Fitting a minibinder to a class II aldolase/adducin domain

A binder at this site must satisfy two kinds of chemistry at once: exposed strand edges that need backbone hydrogen bonds, and a greasy helical surface bordered by charge. The target is a class II aldolase/adducin N-terminal domain-containing protein from Bacteroidota, and the binder has 75 residues. All structures and outcomes here are computed predictions, untested by experiment.

Target sequence: MRINDELIVITPSATDKGRMKWNEVGIMSLPGENLTPDLKPSIENALHINIYKKNRDISAIVHAHPVFASSFTAMNAQINTCLTAEARAICGQPKVVPYALMGTKELADIVAQYTAEADVLLLENHGILTTGSSLLQAFDKLEVLENAAKMTIIVELTGKKKELGRTRIQQLDKLFR

Starting binder: GSSSSSSSRRERRKQRAKRRLREEFGDDNDEEIDAVADAAATVAERKGGSDEEAENIAVLMMRLWKEYGATVVIV

Here is the predicted structure of the unmutated complex.
């Protein structure tokens, strides 16, 4: 009996006005075969295929450009996931993936390598990629990361930061990571 | 008929997901709702999922698209 090798790729269309088009939904095999010839997946298909090839435990990938979290891909600063218990439990310690040109094999290869180390990735000068064992899990990571990015900025502006201490962070990591 | 039973189930799941999406997101998004419901029904059919799973996937996809313009991959 064969392991299920199908990927269901669901992308927003490229839109000037943020409108989603239905023709951006497709199904692909792990070797990259488009199984829905009437629908065209995004040009970033190699990125997604390489992630699953490297990490069979991943069941969902979410890739997006949320404004606050994505801003940190263009800063010499880190999103602080030690400001709330939820941010640490859900996002752990995000990793920054070095810049590579979008749509290239180089980007796909390096991103896939980093998914072995973390499930919340900041793609340098690009955006955010999260992975999970379910769509809900990957979605939660994206939302919580965006909120942590907003809080990082707010707290830095006040100059009155109070983080979870090391012992509390270690407890959260042991329980949830 | 049995030759079209999976097509009928998929269409029923699609219509259930569309109803759920209209409840959650309103009627102004009919083209988007149709596309998301179609994708969710396809995912459920190929993965052997339940009607409820298809509806939940549809809601998550719609939120991801509307709130973040996200690309989503499901295995």

The binder's C-terminal strand pairs with the target's backbone at Ile8, Ile10, Ile61 and His63, while its third helix lies against target Leu135, Leu136 and Phe139. Each mutant is made from, and compared with, the best design so far, called the working design.

V73Y+I74W changes the binder's strand, where Val73 rests on target Ile8, Val9, His48 and Tyr52, and Ile74 pairs with the backbone of Ile8. The short version: binding is predicted to be worse. Tyr73 gains a hydrogen bond to target Asn45, while Trp74 reaches Leu135 and shifts its backbone pairing to Val9. Two large rings may distort the strand's fit.

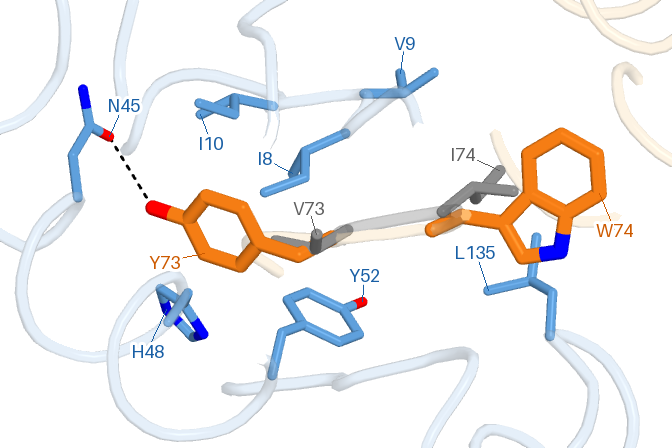
V73Y+I74W near target Ile8, Asn45, His48 and Tyr52, with old side chains gray, new ones orange and target residues blue. Only one of the repeated predictions is pictured each time, with dashes for its possible hydrogen bonds; some don't hold up in repeat predictions, and the text doesn't count them.

R63F+A70M replaces binder Arg63, which lies on target Phe139 and forms a salt bridge with Glu143, and Ala70, a loop residue grazing target Pro12, Val62, His63 and Ala64. This mutant is expected to bind far more weakly than the working design. No reliable pose emerges. Phenylalanine cannot keep the salt bridge and methionine may crowd the loop, but either explanation is conjecture.

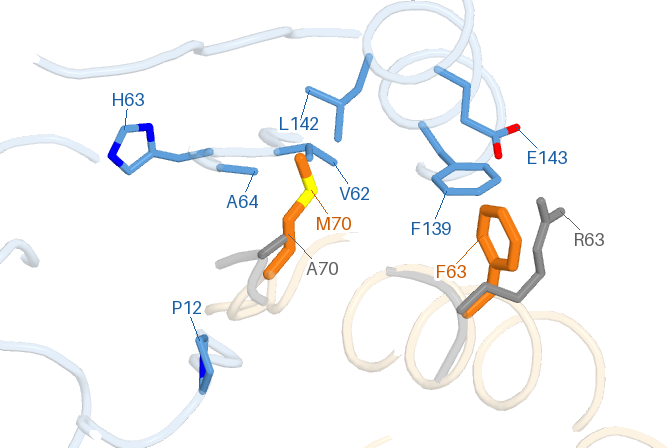
R63F+A70M laid onto the earlier design's pose, near target Val62, Phe139 and Glu143.

E32D+K47A alters the binder's second helix, where Glu32 brushes target Met20 and Lys47 has no lasting partner. The mutant is predicted to be a weaker binder than the working design. Asp32 and Ala47 only graze target Trp22 and Ile3, respectively, and binder Trp65 gains contact with Arg19. These contacts do not explain the loss.

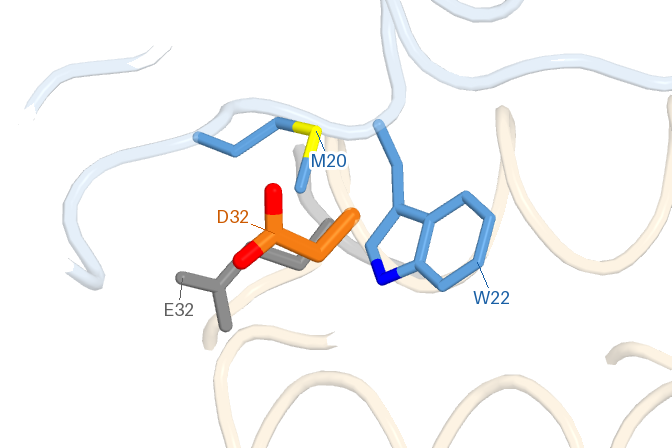
E32D beside target Met20 and Trp22.

L60I rearranges a binder side chain seated on target Leu135, Leu136 and Phe139. The predicted effect is that binding gets neither stronger nor weaker. Ile60 keeps the same partners, with small shifts in packing nearby, so this patch seems to accept either aliphatic shape. Leu60 stays.

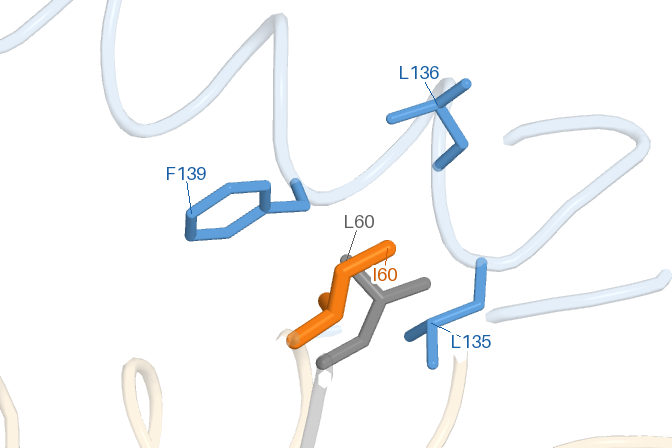
L60I against target Leu135, Leu136 and Phe139.

K47I changes binder Lys47 alone, a residue without a regular target partner. When binding to the target is modelled, the mutant binds less strongly than the working design. Ile47 finds no partner either. The interface offers no explanation, though lysine's charge or helical preference may serve the binder itself.

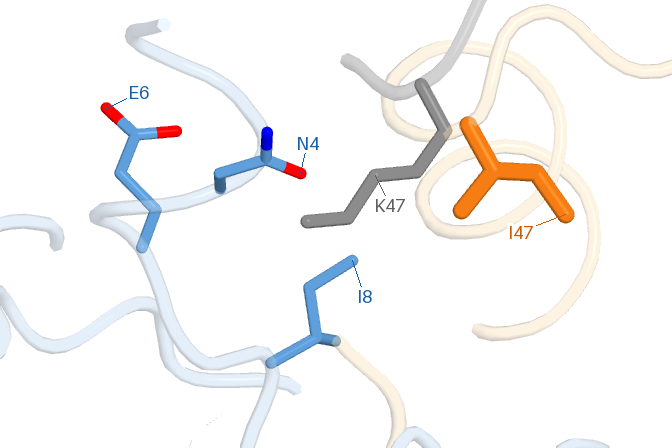
K47I with target Asn4, Glu6 and Ile8.

E31V+V72I replaces binder Glu31, which stays clear of the target, and Val72, which pairs with the backbone of target Ile10. In short, predicted binding is better. Ile72 keeps that pairing and reaches target Leu135, while Val31 brushes Trp22. Extra nonpolar contact plausibly helps, although neither swap can be credited alone. Both enter the working design.

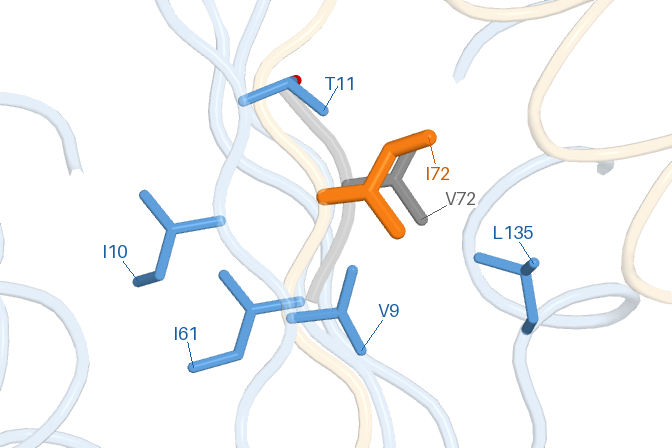
V72I near target Ile10, Ile61 and Leu135.

A39L+R63V changes binder Ala39, which touches target Val25, and Arg63, the partner of target Phe139 and Glu143. The mutant is expected to show weaker binding than the working design. Leu39 reaches target Ile8, Ile10 and Ile27. Val63 keeps Phe139 but loses the salt bridge, and binder Tyr68 leaves Glu143. The lost charge pairing may outweigh the new packing, or the leucine may be too large.

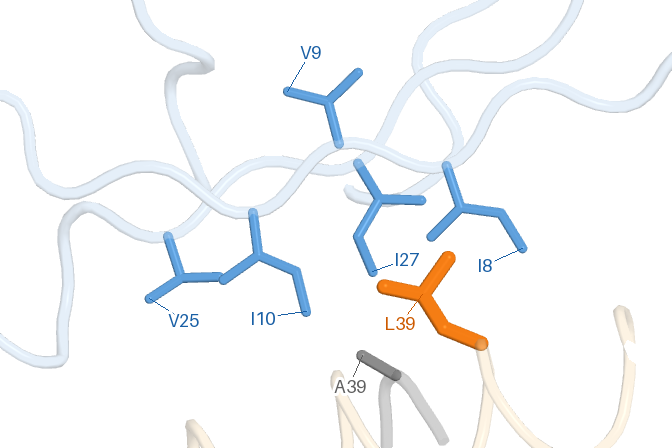
A39L among target Ile8, Ile10, Val25 and Ile27.

V73S changes binder Val73, which now lies against target His48 and Ile61 and pairs with the latter's backbone. This mutant is computed to be a stronger binder than the working design. Ser73 retains the pairing and hydrogen-bonds to target His48 and Tyr52, while binder Ile72 and Ile74 settle onto Val62 and Leu135, respectively. A small hydroxyl group apparently satisfies the polar rings without crowding the strand. The swap is carried forward.

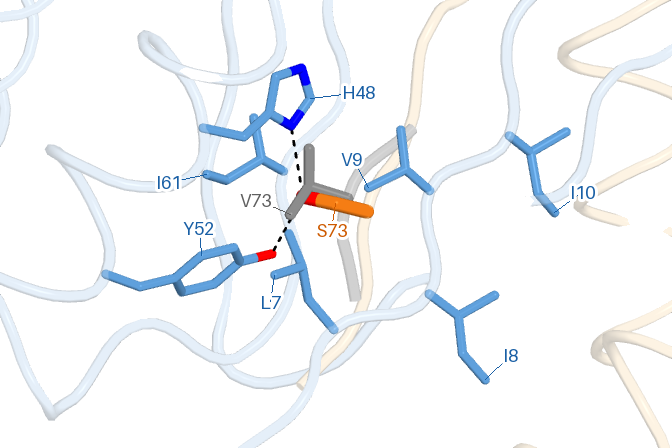
V73S beside target Val9, His48, Tyr52 and Ile61.

L64Y+W65F alters the binder's third helix, where Leu64 sits among target Val62, Leu135 and Phe139, and Trp65 covers Met20. The predicted effect is much weaker binding. Tyr64 keeps Phe139 but trades its other partners for Leu142 and Glu143, and Phe65 moves to Ile10 and Trp22. Binder Leu60 also loses target Leu136, and Arg63 loses Phe139, suggesting that the helix is displaced.

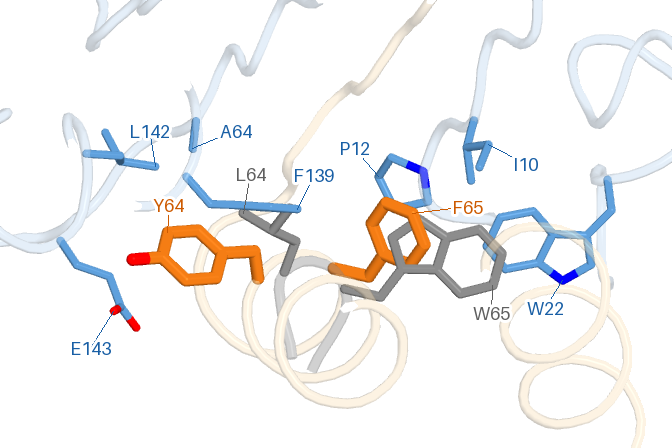
L64Y+W65F near target Ile10, Trp22, Phe139, Leu142 and Glu143.

E32Q+S73A changes binder Glu32, at the fringe of target Met20, and Ser73, which hydrogen-bonds to target His48 and Tyr52. In the prediction, the mutant binds less strongly than the working design. Gln32 meets target Asn23. Ala73 loses the hydrogen bonds to both residues, and binder Ile72 slips off Val62 and Leu135. Smallness alone seems insufficient at position 73, though the glutamine may share the blame.

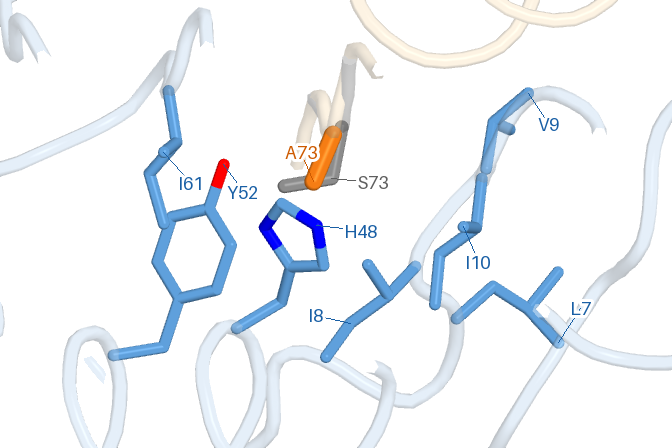
S73A beside target His48, Tyr52 and Ile61.

V75R replaces the binder's terminal valine, which contacts target Leu7, Tyr52 and Ser59. The short version: no predicted change in binding. Arg75 forms a salt bridge with target Glu6 and hydrogen bonds to the backbone of Tyr52, Asn55, Arg56 and Ile58. It also leaves Leu7 and approaches the positive charge of Arg56, so gains and costs may cancel. Val75 stays.

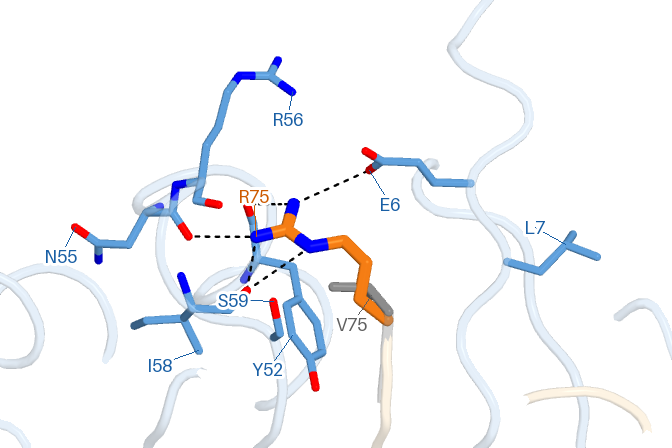
V75R near target Glu6, Leu7, Tyr52 and Arg56.

L60F+A70Y changes binder Leu60, currently on target Leu136 and Phe139, and Ala70, which skims the target around Pro12 and Val62 to Ala64. Binding is expected to be far weaker than for the working design. Phe60 covers the leucine's patch, and Tyr70 reaches target Phe139 and Leu142 and hydrogen-bonds to Glu143. Meanwhile binder Arg63 loses Phe139 and its salt bridge, and Leu64 loses Val62. The added bulk probably dislodges established contacts.

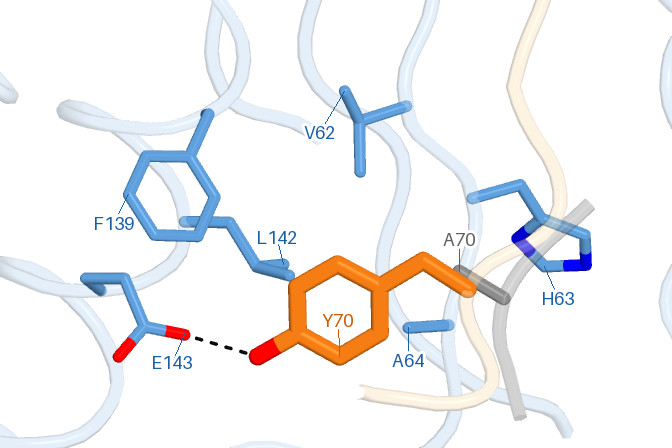
A70Y near target Val62, Ala64, Phe139, Leu142 and Glu143.

I57D changes binder Ile57, which only just reaches target Leu135. The mutant is predicted to be no different from the working design in binding. Asp57 lies against Leu135, while binder Leu64 loses that contact and Tyr68 loses Phe139. Tolerance of a charge suggests a partly exposed position. Ile57 stays.

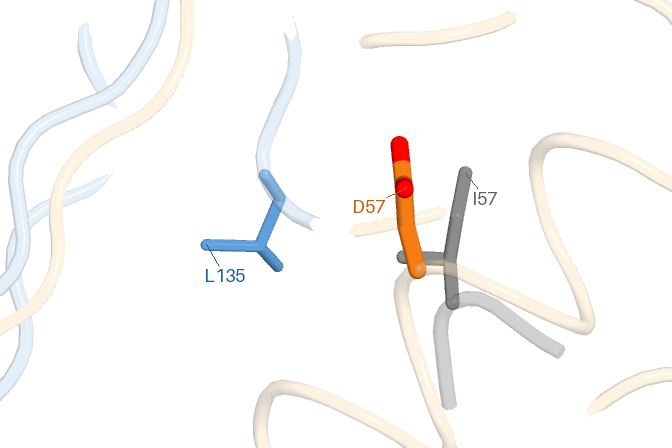
I57D beside target Leu135.

I57W+I74V changes the same binder isoleucine at the edge of target Leu135, along with Ile74, which touches Leu135 and pairs with Ile8. The computed effect is that binding gets much weaker. Both new residues contact Leu135 and the backbone pairing survives, so the contacts do not account for the drop. Tryptophan may be too bulky here, or valine may fill its space less well.

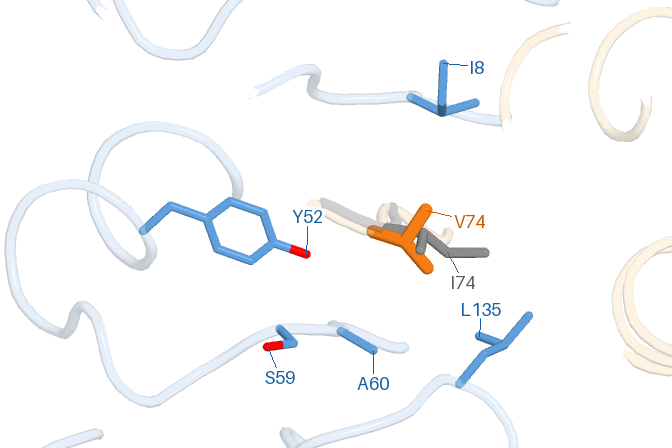
I74V near target Ile8, Ala60 and Leu135.

N29Y+V43H changes binder Asn29, a loop residue with no consistent target contact, and Val43, which grazes target Ile8. As modelled, the mutant binds more strongly than the working design. Tyr29 brushes target Arg19, His43 has no stable partner, and the backbone of binder Asp28 gains a hydrogen bond to Arg19. A better-placed loop is a possible reason, but the swaps' contributions cannot be separated. Both are kept.

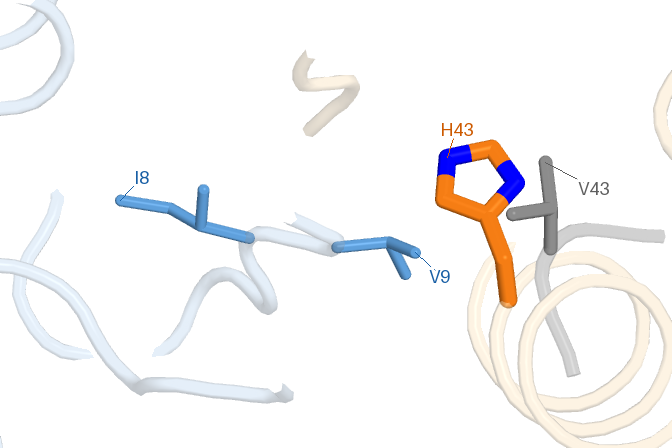
V43H near target Ile8 and Val9.

The best design overall combines N29Y+E31V+V43H+V72I+V73S. It has a confidently modelled interface and is predicted to bind far better than the starting design.

Final binder: GSSSSSSSRRERRKQRAKRRLREEFGDDYDVEIDAVADAAATHAERKGGSDEEAENIAVLMMRLWKEYGATISIV

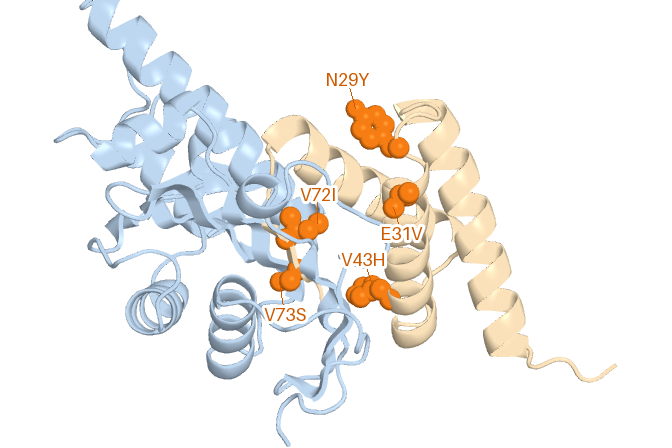
The final complex, with the target pale blue, the binder pale orange and the side chains that differ from the start as orange spheres.

The predictions favor a binder strand that pairs with target Ser59, Ile61 and His63. The clearest gain from a single swap is serine at binder position 73, a small hydrogen-bonding partner for target His48 and Tyr52. Isoleucines at 72 and 74 flank it and meet target Leu135. Position 75 accepts valine or arginine, with no predicted reward for the extra polar contacts.

On the binder's third helix, the predictions favor leucine or isoleucine at 60 and retention of Leu64 against the patch around target Leu135 and Phe139. Arg63 and Tyr68 engage target Glu143, and Trp65 covers Arg19 and Met20. Binder Asp28 and Glu32 also hold target Arg19, through a backbone hydrogen bond and a salt bridge.

The predictions argue against replacing binder Arg63, Glu32 or Lys47, enlarging Ala70, or placing large rings at 57, 60, 64, 73 or 74. Apart from K47I, those warnings rest on paired swaps and do not establish individual blame. On the whole, the models favor side chains that fit without disturbing their neighbors over larger ones that merely reach more of the target.